# Fitting a minibinder to a mixed surface of charge and hydrocarbon

A protein surface that mixes oily side chains with charged ones poses two problems at once. A binder has to cover the hydrocarbon, yet any charged group it pulls out of water needs a new polar partner. Our site, on a cytokinin riboside 5'-monophosphate phosphoribohydrolase from an unclassified member of the Parcubacteria group, is such a surface: leucines, alanines and a tryptophan lie among arginines and acidic residues.

Target sequence: MAERKKICVFCSSNDALDQTHRAAARLLGRLIGEAGFDLIWGGCDIASMGDVARGVQEARGQAIGVITQYFVDRGLAFRAADELILAPDLHERKKLMQQRADGFIILPGGFGTLDELFHVFTEQIIRMKAGKSTQPIVILNWASFFDGLGSFFEHLYREKVADESYRSLYYLADSPDSAVGYLRQSL

The starting design is a 66-residue minibinder that meets the site with two helices.

Starting sequence: VTEDDIQHFGRLARSYREEQRELRKLYRKHRKAGNKKKAANAKQMMRLAREFYLRAKRAFEEAKRQ

The predicted pose of the binder on its target:
């Protein structure tokens, strides 16, 4: 059986982001499914996490959630998921999500989302240094949300504390369409 | 093309049309509030939703012809 490529989406569970970010997440989900990809994500029905999963299923992709018992007990599980994998803690949840994915999209979010980004980014640095193939990382810079992060990355390169070759490990996308387009080209 | 494909493209087109309606409400809300940045973001998302609505609608009509 040929398995569909799986895109891991990291996004905020915080409701504070305005509705255009949630619309972008739902459009992103539809484009993931239309591209023939399936979704790996945090498995919760909250904010953009719920929106991306609904979008994927609207486009006949599968939504595969990795969730902790803590969120299940609080009634936050996306119950319509095609699969829910229970992880014992947040560390294992992040590891399982990365292991099952072929590529990554980071949506606007807070420090938990940034932790997830840097987890997969440093793995790609390790792979690159080992001469192994890397997995594509897309940072969805919708509404300029990540402009500051992009500027800070460039500062790290200028200070020579990060190798400029690492710039090739990620793509700052301005829209959901360009994010999925990059992954279609990369996978 | 299957009957499932026809229904799929139809549902997808309706989903994008519904999204356009919600984004239009959001655009008007932010415009009335004087929030130019949020209004511009809503308008940009409306344009994207319309683009993908048209793609889905074309796919639906083509699937019905086959």
């Amino acid at each position: 059986m040929a398995e569909r490529k799986k895109i891991c989406v990291f996004c905020s569970s915080n409701d504070a982001l305005d509705q255009t970010h949630r619309a972008a997440a739902r459009l992103l989900g539809r484009l993931i499914g239309e591209a023939g990809f399936d979704l790996i994500w945090g498995g919760c029905d909250i904010a953009s996490m719920g929106d991306v999963a609904r979008g994927v299923q609207e486009a006949r992709g599968q939504a595969i959630g990795v969730i902790t018992q803590y969120f299940v007990d609080r009634g936050l599980a996306f119950r319509a998921a095609d699969e829910l994998i229970l992880a014992p803690d947040l560390h294992e949840r992040k590891k399982l999500m990365q292991q099952r994915a072929d590529g990554f999209i980071i949506l606007p979010g807070g420090f938990g989302t940034l932790d997830e980004l840097f987890h997969v980014f440093t793995e790609q640095i390790i792979r690159m240094k080992a001469g192994k193939s890397t997995q594509p990382i897309v940072i969805l810079n919708w509404a300029s949300f990540f402009d500051g992060l992009g500027s800070f990355f460039e500062h790290l390169y200028r200070e020579k504390v990060a190798d400029e070759s690492y710039r090739s490990l990620y793509y700052l996308a301005d829209s959901p369409d360009s994010a999925v387009g990059y992954l279609r080209q990369s996978l | 093309v299957t009957e499932d494909d026809i229904q799929h493209f139809g549902r997808l087109a309706r989903s994008y049309r519904e999204e356009q309606r919600e984004l239009r409400k959001l655009y008007r809300k932010h415009r009335k509030a004087g929030n130019k940045k949020k209004a511009a973001n809503a308008k940009q998302m409306m344009r994207l939703a319309r683009e993908f609505y048209l793609r889905a609608k074309r796919a639906f009509e083509e699937a019905k012809r086959q």

All structures and binding outcomes here are predictions from computer models, not measurements. Each variant is built on the best design so far and compared with it, and mutations always refer to the binder.

## 1. Y16→R/Q44→F

Y16, on helix 1, rests against the target's L27 and R30, while Q44, on helix 2, touches target W142. The variant ranks far lower than the starting design, and its position on the target is uncertain. An arginine beside target R30 could cause repulsion, but the effects of the two mutations cannot be separated.

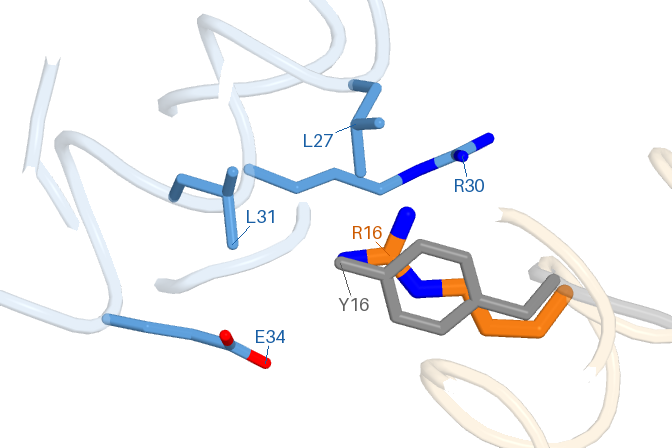
Y16→R laid onto the earlier design's pose, with the old side chain in gray, the new one in orange and target L27, R30, L31 and E34 in blue. Each close-up shows one of several predicted models, with close polar atoms joined by dashes; the text goes by what most predictions agree on, which may be fewer bonds.

## 2. N41→D

N41, on helix 2, sits against target T20. Exchanging its amide for a carboxylate ranks far higher, and the mutation is carried forward.

D41 now touches target A143, in a loop, and the binder's K37 gains a hydrogen bond to that alanine's backbone. Positions 37 and 41 are about one helical turn apart, so the new negative charge may hold the lysine where it can reach the loop.

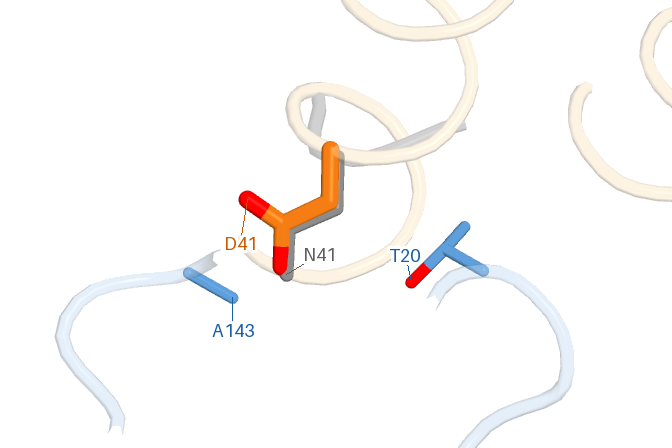
N41→D with target T20 and A143.

## 3. D5→L

Near the start of helix 1, D5 forms a salt bridge with target R60. With leucine in its place, the design ranks far lower and has no reliable placement. Leucine is similar to aspartate in shape but has no charge, which suggests that the ion pair helps anchor this end of the helix.

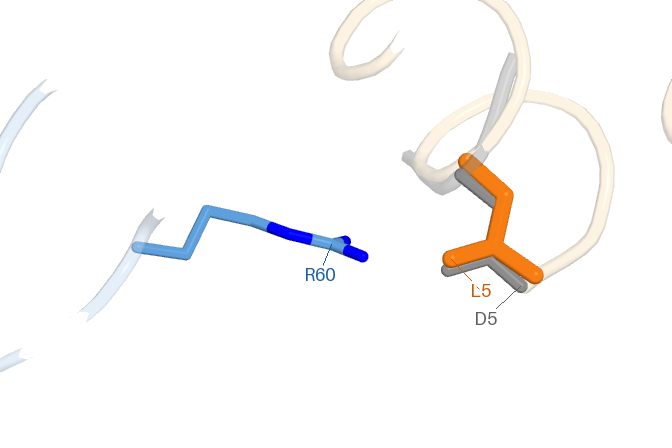
D5→L laid onto the earlier design's pose, beside target R60.

## 4. Y16→H

Histidine puts a smaller, more polar ring where Y16 lies against target L27 and R30. The ranking falls steeply. H16 still touches R30 and even hydrogen bonds to it, but no longer reaches L27. The added hydrogen bond apparently does not repay the loss of nonpolar contact.

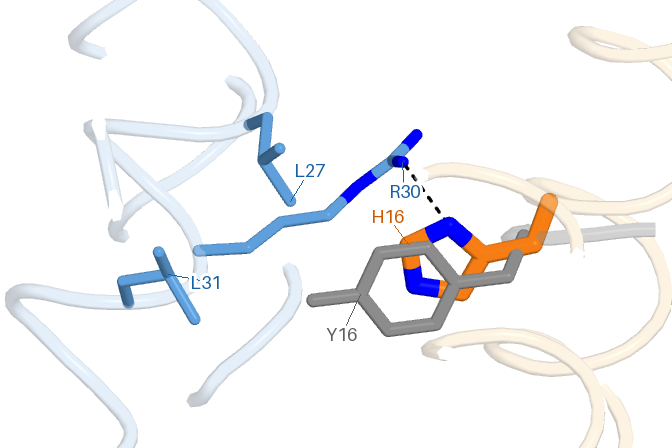
Y16→H with target L27, R30 and L31.

## 5. Y16→W/F52→L

Two aromatic residues share target L27: Y16, which also touches target R30, and F52 on helix 2, which also meets target L31 and D177. Enlarging the first and making the second aliphatic ranks much lower, leaving no dependable model of the complex. Tryptophan may crowd the site, or leucine may fill too little of it.

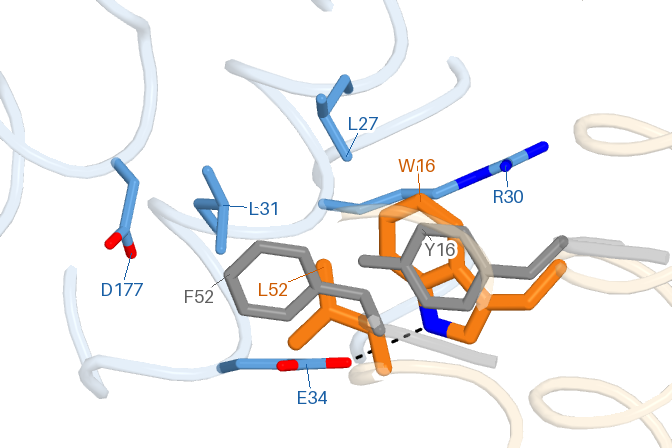
Y16→W/F52→L with target L27, R30, L31, E34 and D177.

## 6. K37→R/Q44→F

On helix 2, K37 hydrogen bonds to the backbone of target A143, and Q44 leans on neighboring W142. This variant ranks far below the best design so far, and how it would dock is unclear. Both variants containing Q44→F have fared badly, which casts suspicion on the phenylalanine, but each has another mutation that could be responsible.

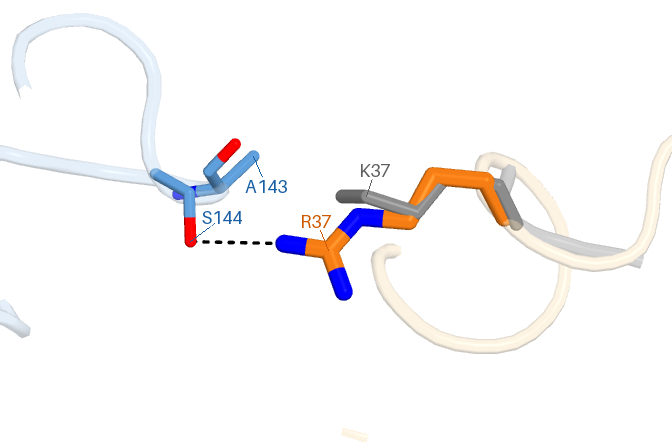
K37→R with target A143 and S144.

## 7. L48→I/F52→M

L48, on helix 2, touches target L27, and one turn along, F52 covers target L27, L31 and D177. Both replacements are hydrophobic. The pair ranks far lower, with no trustworthy binding arrangement. Shape probably matters here as well as oiliness: isoleucine branches closer to the backbone than leucine, and methionine trades a rigid ring for a flexible chain.

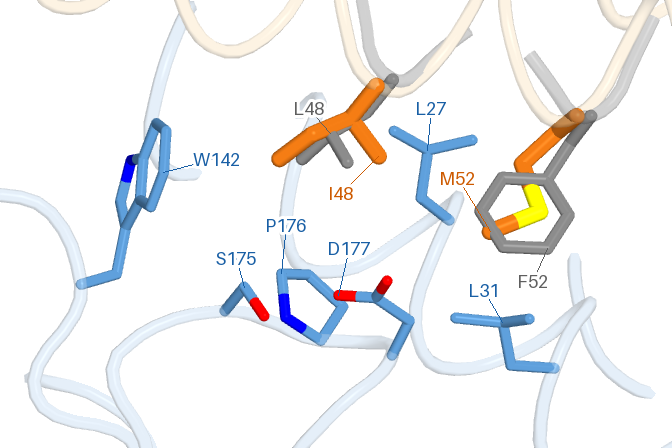
L48→I/F52→M with target L27, L31, W142, S175, P176 and D177.

## 8. K37→I

This mutation changes only K37, the hydrogen bond partner of the target's A143 backbone. Isoleucine ranks much lower, and the binder cannot be placed with confidence. Its side chain cannot donate a hydrogen bond, so the result supports the idea that the lysine's link to the loop matters.

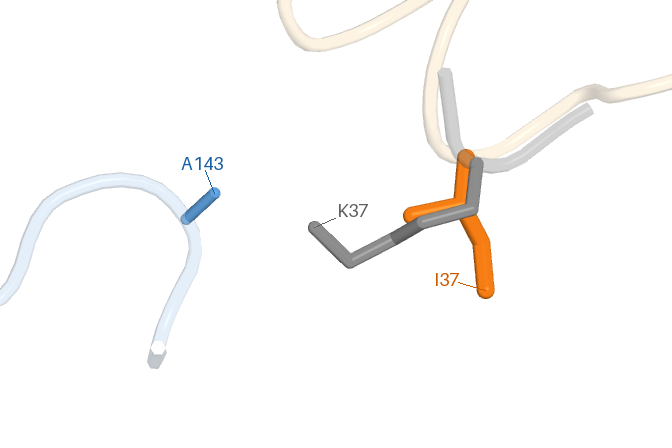
K37→I beside target A143.

## 9. L48→N/F52→W

L48, which touches target L27, becomes polar, while F52, against target L27, L31 and D177, gets a larger ring system. The result is a far lower ranking.

N48 only grazes L27. W52 keeps that contact but leaves L31 and D177 for target R30 and E34. Helix 1 changes partners too: the binder's H8 and L12 pick up target E58, and H8 loses its contact with target A59 and its hydrogen bond to R60. A poorer fit at the center seems to disturb the wider interface.

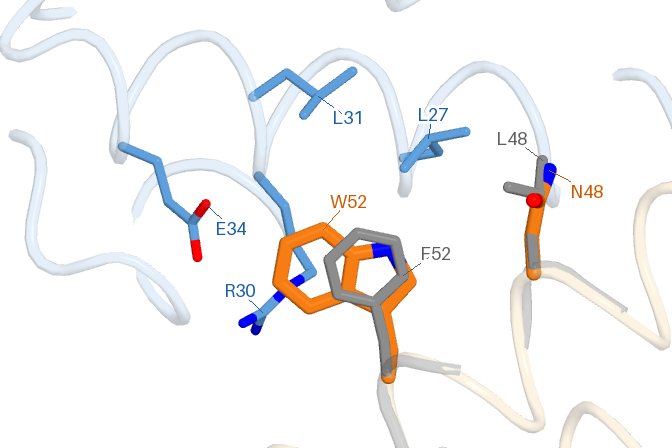
L48→N/F52→W, with the old binder laid onto the new pose, near target L27, R30, L31 and E34.

## 10. E19→D/F52→Y

The binder's E19, on helix 1, forms a salt bridge with target R30, and F52 lies against target L27, L31 and D177. Shortening the acid and adding a hydroxyl to the ring ranks higher, so both mutations are kept.

D19 preserves the salt bridge. Y52 retains the phenylalanine's contacts and adds a hydrogen bond to D177, although the binder's S15 loses one to target R30. Tyrosine plausibly suits this boundary between leucines and a carboxylate, but the shorter acid may also contribute.

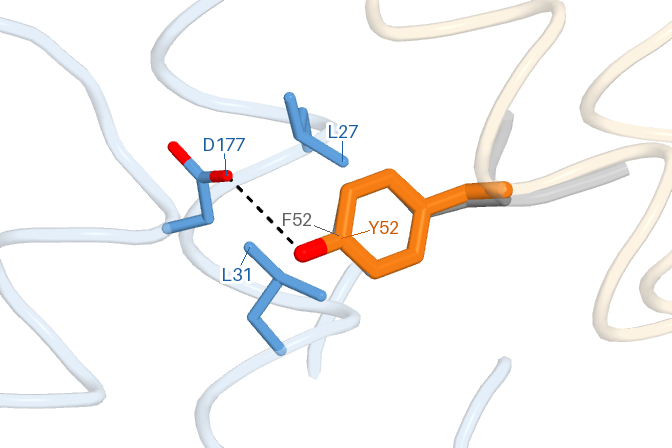
F52→Y with target L27, L31 and D177.

## 11. L26→E/K38→R

L26, on helix 1, contacts target Q19 and T20, while K38, on helix 2, rests against target D18. The variant ranks lower. E26 keeps the Q19 contact but brings its negative charge close to D18, which R38 hardly reaches. Repulsion is a likely cost, perhaps compounded by the loss of the lysine's contact.

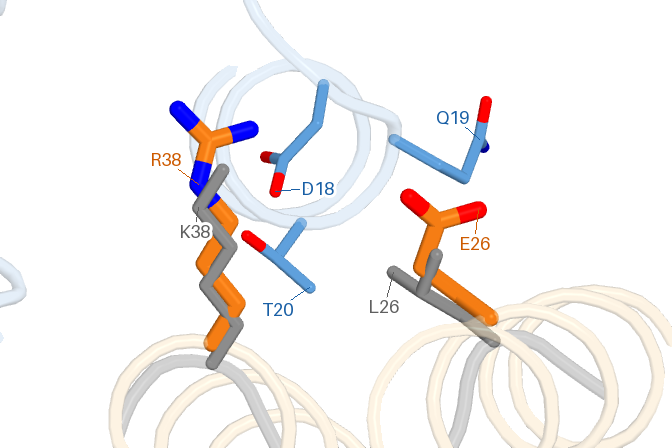
L26→E/K38→R with target D18, Q19 and T20.

## 12. Y16→D/L26→Y

Here helix 1 gives up the ring that touches target L27 and R30, and acquires one where L26 meets target Q19 and T20. Together the mutations rank below the best design so far.

D16 makes no consistent contact with the target. Y26 keeps the leucine's partners and hydrogen bonds to target D18, while the binder's H30 loses its own bond to D18. New hydrogen bonds also link the binder's S15 to target R26 and E58. These additions may soften the loss of Y16, since the drop is smaller than with Y16→H.

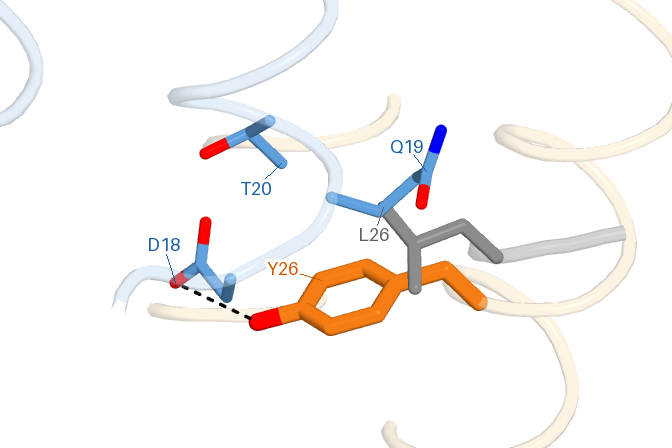
L26→Y with target D18, Q19 and T20.

## 13. L12→M

L12, on helix 1, lies against target E34. Methionine leaves the ranking essentially unchanged, and leucine stays. M12 touches target R30 and E58 instead, and the binder's H8 loses its hydrogen bond to target R60. The position appears to accept either nonpolar chain, perhaps because both can lie along the hydrocarbon stems of charged residues.

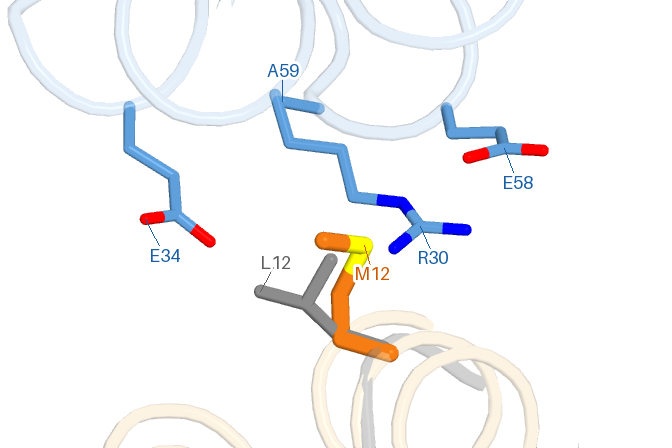
L12→M with target R30, E34, E58 and A59.

## 14. M45→H/L48→F

On helix 2, M45 nestles among target A23, A24 and W142, and L48 meets target L27. Putting rings at both positions ranks far lower and yields no convincing docked structure. Histidine may be too polar for the methionine's surroundings, or phenylalanine too bulky for the leucine's space.

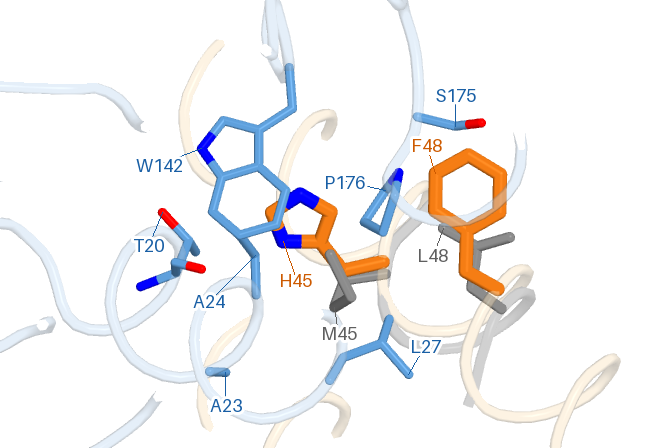
M45→H/L48→F with target T20, A23, A24, L27, W142, S175 and P176.

## 15. H8→F/D41→G

H8, on helix 1, touches target A59 and R60 and hydrogen bonds to target E34 and R60. D41 sits against target A143. With both replaced, the design ranks lower.

F8 keeps the packing without the hydrogen bonds. G41 makes a backbone hydrogen bond to target W142, but the binder's K37 loses its bond to A143, and its Q44 and M45 lose contact with target W142 and A23, respectively. This fits a role for D41 in organizing the region, though either mutation could account for the drop.

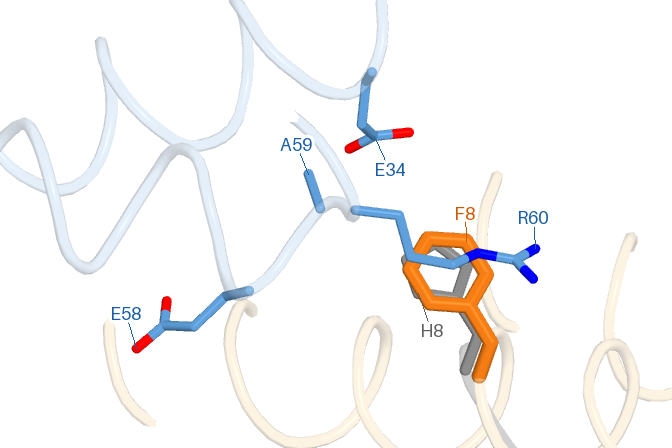
H8→F with target E34, E58, A59 and R60.

## 16. S15→L/E51→K

S15, on helix 1, only brushes target R30 and E58, and E51, on helix 2, sits near the likewise negative target D177. The variant ranks higher and becomes the best design so far.

L15 settles against E58, and K51 forms a salt bridge with D177, although the binder's H8 loses its hydrogen bond to target R60. Turning repulsion into attraction probably helps, as may leucine's greater reach and preference for helices. Neither mutation is tested alone.

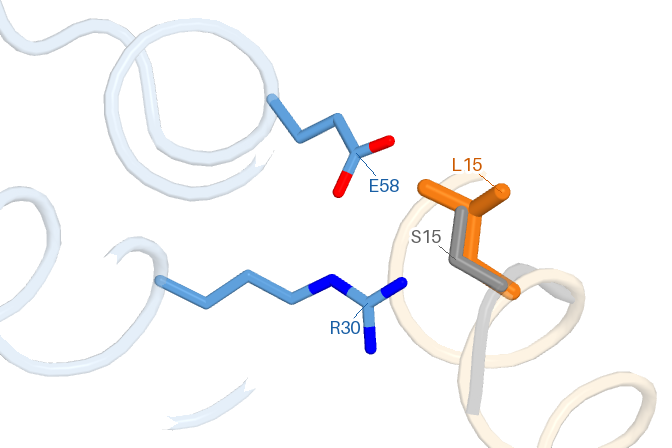
S15→L with target R30 and E58.

## What this target wants from a binder

Variant 16 is the best overall, carrying S15→L/E19→D/N41→D/E51→K/F52→Y. It ranks far higher than the starting design, and its interface is predicted with confidence.

Final sequence: VTEDDIQHFGRLARLYREDQRELRKLYRKHRKAGNKKKAADAKQMMRLARKYYLRAKRAFEEAKRQ

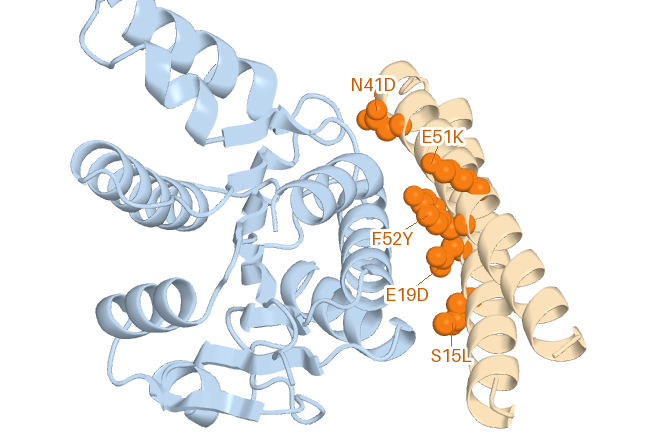
The final complex, with the target in pale blue, the binder in pale orange and side chains that differ from the start as orange spheres.

The predictions favor a closely fitted nonpolar center. The binder's Y16, L48 and Y52 gather around target L27, and its M45 covers target A23, A24 and W142. Tyrosine at binder position 52 offers both a ring for the leucines and a hydroxyl for target D177.

Around that center, they favor complementary charges: acids at binder positions 4 and 5 for target R60, an acid at 19 for target R30, and lysine at 51 for target D177. The binder's D41 and K37 engage the target's A143 loop, and N41→D is the one gain traceable to a single mutation. Nonpolar chains suit binder positions 12 and 15, with leucine and methionine about equal at 12.

The clearest things to avoid, each tested alone, are a hydrophobic replacement for the binder's D5 or K37 and histidine in place of its Y16. Paired mutations also argue, less directly, against placing acids near target D18 or D177, adding rings at binder positions 44, 45 or 48, and reshaping the side chains around target L27, even when the replacements are just as hydrophobic.